Client: The target is a polymer-forming cytoskeletal family protein from Campylobacterota.

Target sequence: MGIFSKTNKQPKLQTGTTVINSGTTLKGMIDTKGSIFIDGRFEGIIVATQDVTIGKNGEVLGEIRSKVLTVNGMIDGLFDVDQVNILGSGKVIGKMQYDELIIEHNGIFEGEGKKKNSTLSSKYNKLEINQEYLISEVSE

Starting minibinder: MSELVKKILEELKSMDDFEKFDLRYEIYLNLPEEEYEELASGMDPEDQPDFEHFLEAFREARASQ

Co-folded model of the target and the binder:
Amino acid sequence: MGIFSKTNKQPKLQTGTTVINSGTTLKGMIDTKGSIFIDGRFEGIIVATQDVTIGKNGEVLGEIRSKVLTVNGMIDGLFDVDQVNILGSGKVIGKMQYDELIIEHNGIFEGEGKKKNSTLSSKYNKLEINQEYLISEVSE
Amino acid sequence: MSELVKKILEELKSMDDFEKFDLRYEIYLNLPEEEYEELASGMDPEDQPDFEHFLEAFREARASQ
């Protein structure tokens, strides 16, 4: 079963948004350069370079990295985002780091939040770790 | 234990939760699956549940190929 599995295909939103409909359950990883809208259940890892939106029926367990994360359903896990918007039906459980946090009336956040002193260091650390390990294996 | 696994385990000691997330993602992309078990067995107990959850997600993704 692939990362994206739909039983009832909905029209894609304009500008390259991946949609996971209500009634769909997926486990695994989504790694996209586009945006994602989730109104079903997803368990695993989401890495998007743009926006992730959790609709009112959406449930995500696991980890999310995105530019903007908008939550109108439930998420539980670890969230590394530039901006998080918790809407009135939204519930966020777990740990998050962010540049900006907006919680609307009745939005719920239970856990730890930490404002990023963001640099590009984690991206460079990831690349440096990859290069270092490759060099080490060759020299063995 | 491979030298790669040794380096990963040493780096883990100084990482916060978000750096660990980055590392788990890099491991998913780049490390052969047979080294996952060696890596998991060398981790401190506090890191094992998050890594085991990651391993399970990876196995599910791979089984669908």
């Amino acid at each position: 079963m692939g990362i994206f599995s739909k039983t009832n295909k909905q029209p894609k939103l304009q500008t390259g948004t991946t949609v996971i409909n209500s009634g769909t359950t997926l486990k695994g990883m989504i790694d996209t350069k586009g945006s994602i809208f989730i109104d079903g259940r997803f368990e695993g890892i989401i890495v998007a370079t743009q926006d992730v939106t959790i609709g009112k029926n959406g449930e995500v367990l696991g980890e999310i990295r995105s530019k903007v994360l908008t939550v109108n359903g439930m998420i539980d896990g670890l969230f590394d985002v530039d901006q998080v918007n918790i809407l009135g039906s939204g519930k966020v459980i777990g740990k998050m780091q962010y540049d900006e946090l907006i919680i609307e009336h009745n939005g719920i956040f239970e856990g730890e939040g930490k404002k990023k002193n963001s640099t590009l260091s984690s991206k460079y650390n990831k690349l440096e770790i990859n290069q270092e390990y490759l060099i080490s294996e060759v020299s063995e | 234990m491979s030298e790669l696994v040794k380096k990963i385990l040493e780096e883990l000691k100084s990482m916060d939760d978000f750096e660990k997330f980055d590392l788990r993602y890099e491991i998913y992309l780049n490390l052969p699956e047979e080294e996952y078990e060696e890596l998991a067995s060398g981790m401190d107990p506090e890191d094992q549940p998050d890594f085991e959850h990651f391993l399970e997600a990876f196995r599910e993704a791979r089984a669908s190929q």

Consultant: Every structure and every effect on binding here is a computer model's judgment of the interface, not a measurement.

Client: How does a mutant with Glu19Lys, Phe21Tyr and Arg24Gln, all in the binder's second helix, fare?

Consultant: It ranks worse. Neither it nor the starting design can be placed reliably on the target, so contacts cannot explain the difference. The starting design remains our template, the best design so far.

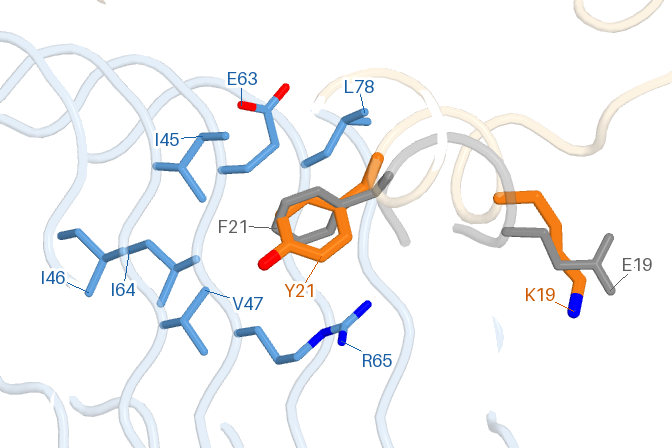
Binder edits Phe21Tyr and Glu19Lys, with old side chains gray, new ones orange and target residues, including Ile45, Glu63 and Arg65, blue. Here and below, any dashes link polar atoms that lie close in one sampled model; some don't hold up in repeat predictions, and the text doesn't count them.

Client: What about Glu11Ala in helix 1, with His53Trp and Ser64Asn in helix 4?

Consultant: That ranks better and becomes the template. The binder now has a credible placement, with its Trp53 against target Lys27, Glu43 and Gly44. Binder Ala11 and Asn64 make no lasting contact. The large indole may cover surface left open by the glycine, though no edit is tested alone.

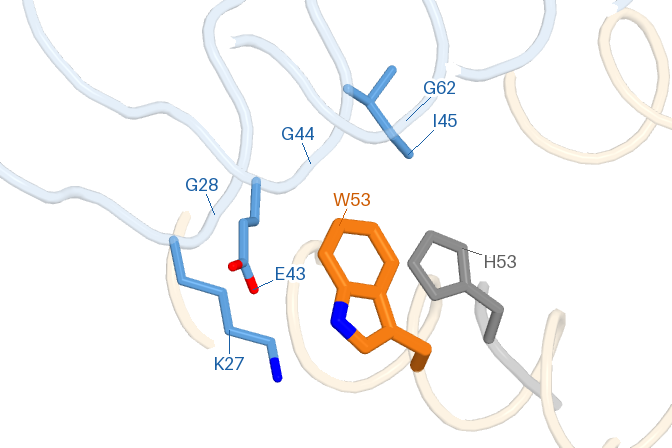
His53Trp beside target Lys27, Glu43, Gly44 and Ile45.

Client: And Phe18Val and Glu19Asp in helix 2, plus Phe58Leu in helix 4?

Consultant: This mutant ranks far worse, and its placement becomes uncertain. In the template, binder Phe18 lies across two target strands, at Leu78 to Asp80 and Lys95 to Gln97. Binder Phe58 meets target Met29 and Ile45, while binder Glu19 has no regular partner. Shrinking both aromatic side chains probably removes too much packing.

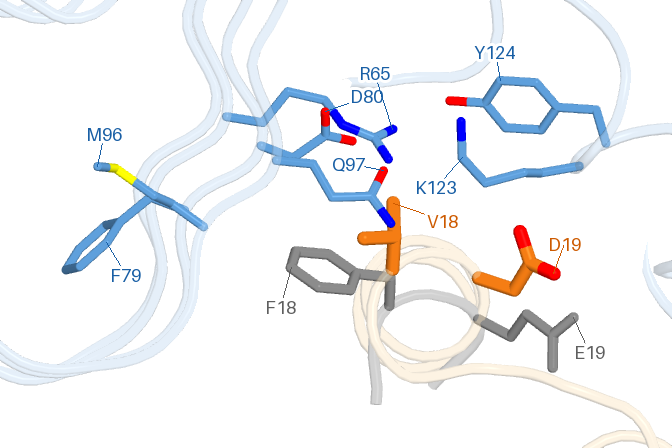
Phe18Val and Glu19Asp with target Phe79, Asp80, Met96 and Lys123.

Client: Suppose helix 2 takes Phe18Ile and Tyr28Trp, and helix 4 takes Phe54Lys?

Consultant: The result ranks far worse, with no dependable binding arrangement. Besides replacing the ring at binder position 18, it alters binder Tyr28, which rests on target Met29, and binder Phe54, which meets target Ile45 and Glu63. Lysine may be a poor neighbour for that isoleucine, but any of the edits could be responsible.

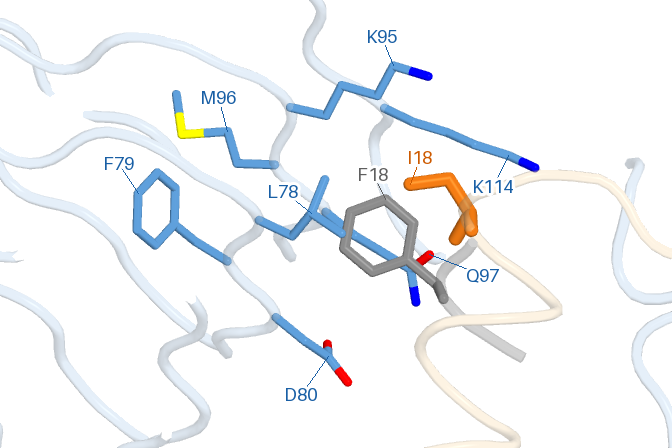
Phe18Ile among target Leu78, Phe79, Lys95 and Met96.

Client: What does Asp22Thr, in helix 2, do alone?

Consultant: It ranks worse. Binder Asp22 forms a salt bridge with target Arg65, despite the nearby negative charge of target Asp80. Threonine instead hydrogen-bonds to that arginine and touches target Leu127, while binder Phe21 picks up target Ile45. The charge pair seems worth more than these gains and the relief from repulsion.

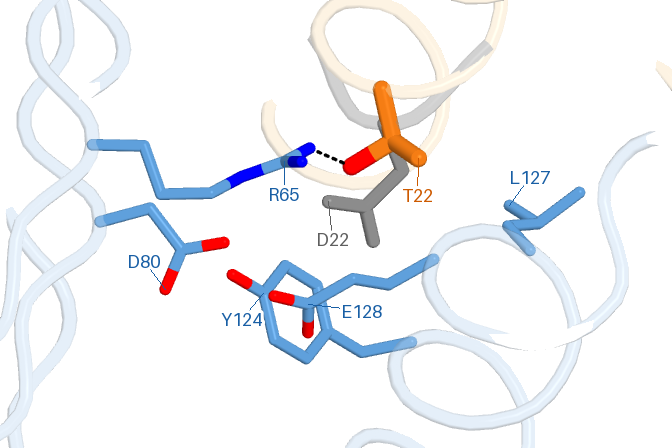
Asp22Thr near target Arg65, Asp80 and Leu127.

Client: How about Phe18His and Glu26Tyr in helix 2, with Trp53Met in helix 4?

Consultant: Together they rank far worse, and the binder's position is no longer clear. Its Glu26 has no consistent contact in the template, so I suspect the other two edits. Histidine is smaller and more polar than phenylalanine, and methionine lacks tryptophan's broad face for covering target Gly44 and its neighbours.

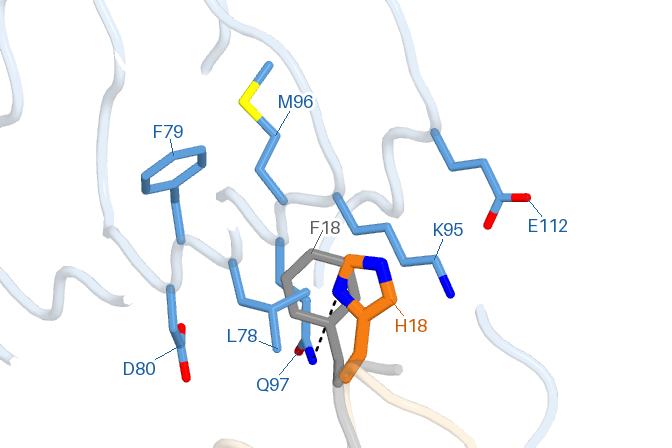
Phe18His with target Leu78, Asp80, Lys95 and Gln97.

Client: Take Glu19Phe in helix 2, plus Trp53Glu and Ala57His in helix 4.

Consultant: That also ranks far worse, without a trustworthy placement. Glutamate at binder position 53 would bring a like charge toward target Glu43, and histidine might fit poorly where binder Ala57 meets target Gly28. Both are inferences from the template's contacts.

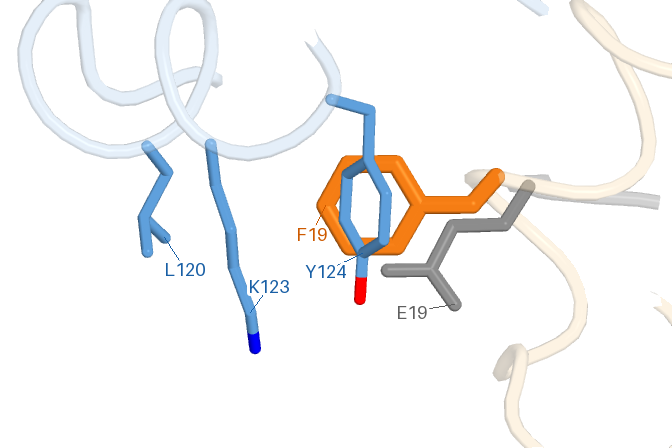
Glu19Phe, with the mutant overlaid on the template's pose, near target Leu120, Lys123 and Tyr124.

Client: What happens with just Lys7Gln, in helix 1?

Consultant: The mutant ranks worse. Binder Lys7 lies against target Glu137 and forms a salt bridge with it. Neutral glutamine keeps no regular contact, and the binder shifts. Losing the positive charge or the longer reach may be the cost.

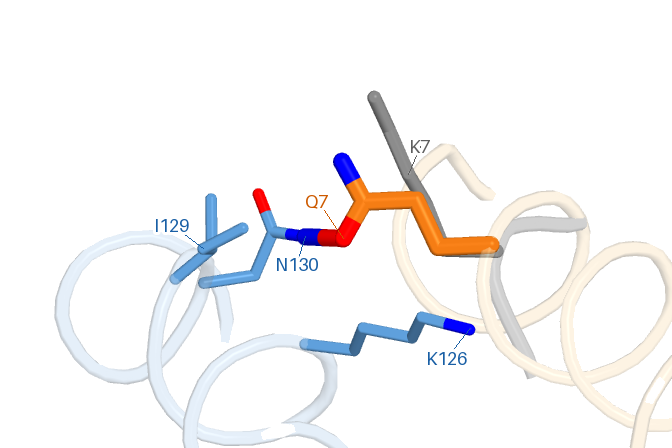
Lys7Gln, with the old binder overlaid on the new pose, near target Lys126, Ile129 and Asn130.

Client: And Asp17Ala and Glu26Asp in helix 2, alongside Phe54His in helix 4?

Consultant: This combination ranks worse. Binder Asp17 touches target Leu78 and pairs with the charge of target Lys95, whereas alanine only grazes them. Binder Asp26 brushes target Lys126, and binder His54 stays against target Ile45 while hydrogen-bonding to target Glu63. The binder moves, its Asp16 forming a salt bridge with target Lys114 and its Phe21 reaching target Ile45. These gains apparently fail to offset the losses.

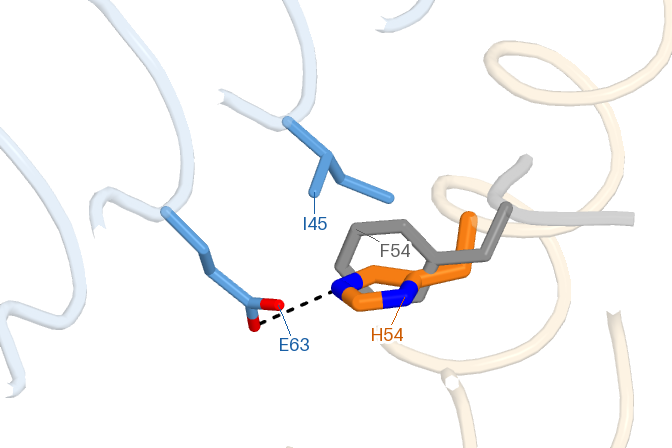
Phe54His beside target Ile45 and Glu63.

Client: Where does Phe21Met, in helix 2, come out?

Consultant: It ranks better and joins the template. Like the phenylalanine, methionine touches target Glu63, Arg65, Leu78 and Asp80, though contact with target Ile64 drops out here. Elsewhere, binder Glu60 now meets target Lys27. A flexible, nonpolar chain may settle among these long side chains more easily than a rigid ring.

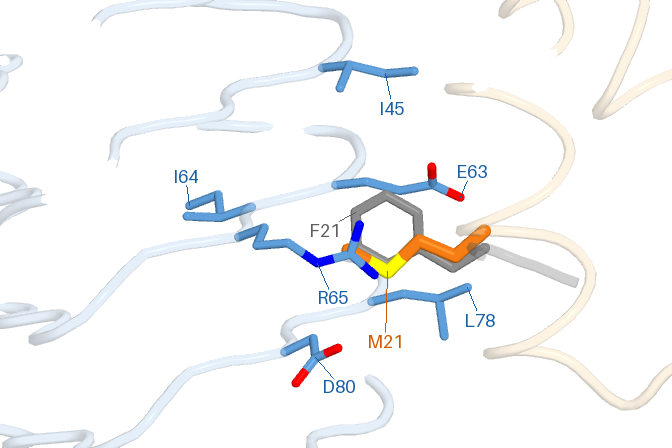
Phe21Met among target Glu63, Arg65, Leu78 and Asp80.

Client: What of Lys7Gln in helix 1, combined with Phe18Tyr and Tyr25Ile in helix 2?

Consultant: That mutant ranks far worse. Binder Tyr18 hydrogen-bonds to the backbone of target Met96 but loses target Asp80. Binder Tyr25 touches target Met29, Asp31 and Val47, hydrogen-bonding to the aspartate, whereas isoleucine keeps only the valine. The binder shifts, its Phe54 leaving target Gly62 and Glu63 and its Ala57 leaving target Lys27. Binder position 7 has no stable partner before or after. The added hydroxyl, or the patch uncovered by isoleucine, could be to blame.

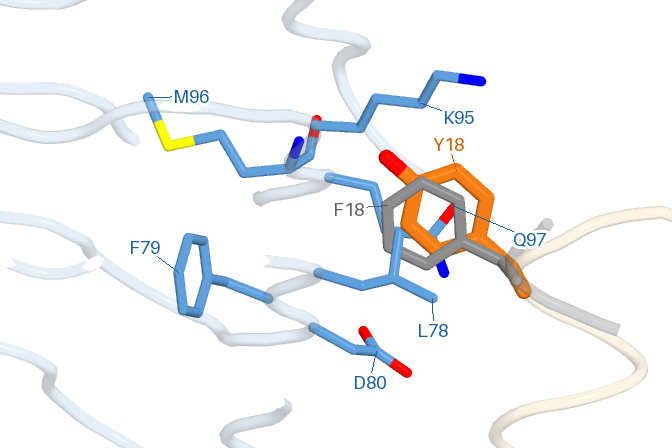
Phe18Tyr with target Leu78, Asp80, Met96 and Gln97.

Client: How do Tyr25Ile and Leu29Phe in helix 2 fare with Ala57Ile in helix 4?

Consultant: They rank better, and all three enter the template. Binder Ile25 sits on target Ile45 and Val47. Binder Phe29, unlike the unengaged leucine, covers target Met29 and Asp31, plausibly taking over from the tyrosine. Binder Ile57 keeps alanine's contacts with target Lys27 and Gly28 and extends to target Glu43, Gly44 and Ile45.

As the binder repositions, its Trp53 trades packing against target Glu43 for a hydrogen bond and reaches target Ile45 and Glu63, while its Phe54 leaves target Gly62 and Glu63. The credit belongs to the combination.

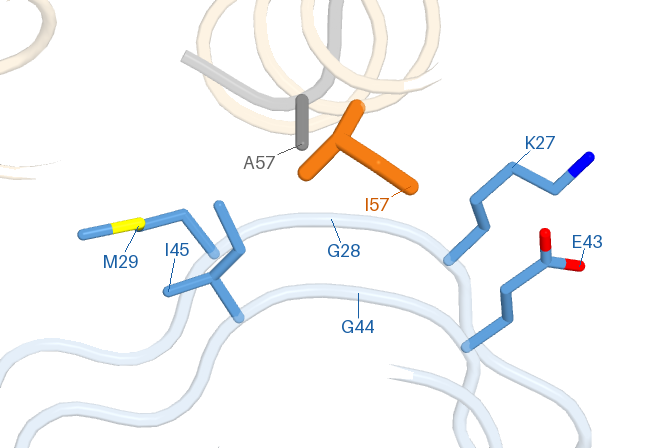
Ala57Ile near target Lys27, Gly28, Glu43, Gly44 and Ile45.

Client: What about Glu35Leu, in helix 3?

Consultant: It ranks better and is carried forward. Neither side chain touches the target consistently, so the contacts leave this gain unexplained.

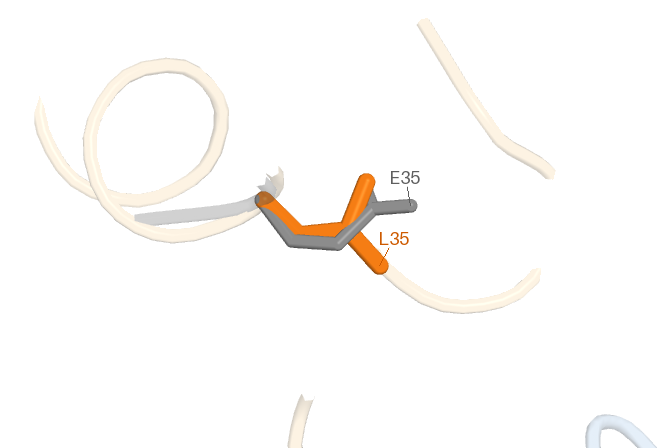
Glu35Leu, with the old binder overlaid on the new pose and no target residue close enough to draw.

Client: And Glu19Asp by itself, in helix 2?

Consultant: It ranks about the same, and the template keeps glutamate. Binder Glu19 now rests against target Lys123, a contact the shorter aspartate loses. That suggests the contact contributes little.

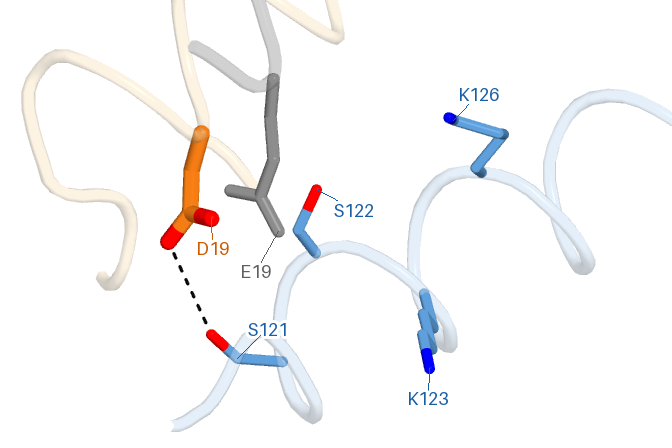
Glu19Asp near target Ser122, Lys123 and Lys126.

Client: What does Phe29Leu, restoring the original residue in helix 2, do?

Consultant: It ranks far worse. The ring covers target Met29 and Asp31, while leucine only skims the aspartate. This single edit shows that binder Phe29 matters in this template, probably because its reach and flat face suit the methionine.

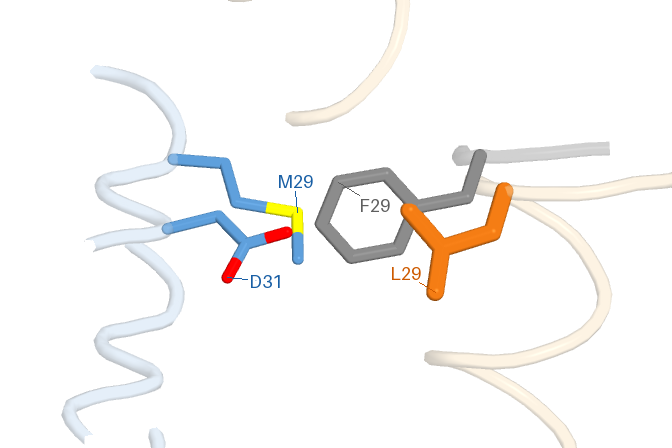
Phe29Leu beside target Met29 and Asp31.

Client: And Lys7Gln, in helix 1, on the current template?

Consultant: The edit ranks worse here too. Binder Lys7 now leans on target Tyr133, which glutamine hardly reaches. Binder Trp53 exchanges packing against target Ile45 and Glu63 for target Glu43, binder Phe54 regains target Glu63, and binder Asn64 loses a hydrogen bond to the backbone of target Lys27. Since lysine's partner varies between templates, one salt bridge cannot explain the preference.

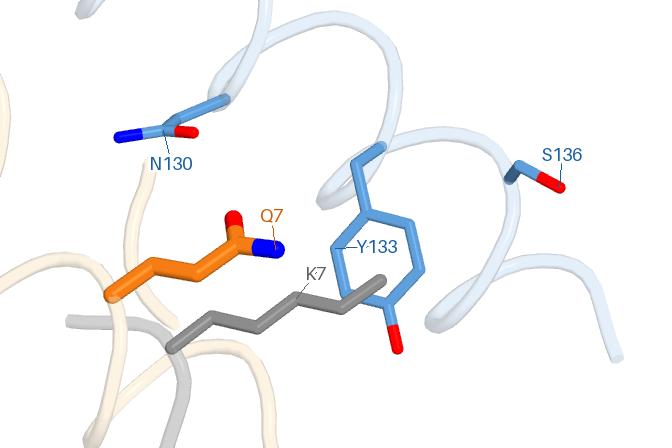
Lys7Gln near target Asn130, Tyr133 and Ser136.

Client: Which design is best overall?

Consultant: The template carrying Glu11Ala, Phe21Met, Tyr25Ile, Leu29Phe, Glu35Leu, His53Trp, Ala57Ile and Ser64Asn. It ranks far better than the start, and its interface is predicted with confidence.

Final sequence: MSELVKKILEALKSMDDFEKMDLRIEIYFNLPEELYEELASGMDPEDQPDFEWFLEIFREARANQ

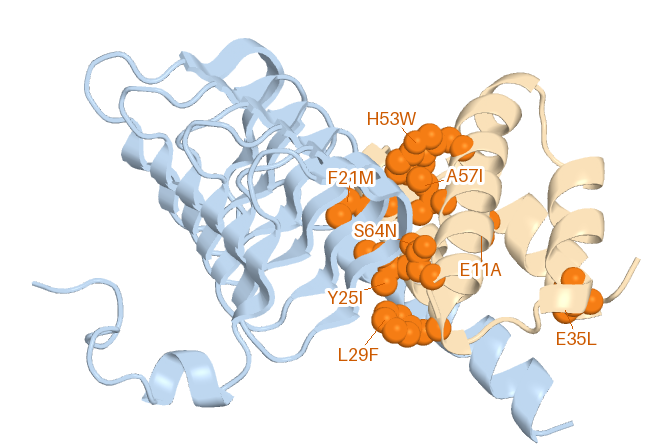
The whole final complex, with the target pale blue, the binder pale orange and side chains that differ from the start as orange spheres.

Client: So what does this target want from a binder?

Consultant: The predictions favor nonpolar side chains from binder helices 2 and 4 spread across the target's strands. Single edits support a flexible Met21, beside target Arg65 and Leu78, and an aromatic Phe29, over target Met29. Combined edits suggest keeping binder Phe18 by target Leu78 and Met96, and binder Trp53, Phe54 and Ile57 around target Gly44 and Ile45. Binder Ile25 looks acceptable when Phe29 covers the neighbouring patch.

They also favor complementary charges around that packing. Binder Asp22 pairs with target Arg65, and the final model links binder Asp17, Arg24 and Glu56 to target Lys95, Glu63 and Lys27, respectively. Lysine is preferred over glutamine at binder position 7.

For predicted binding, avoid shrinking the binder's interface aromatics at positions 18, 29, 53 and 54, making them more polar, or trading its Asp22 salt bridge for a hydrogen bond.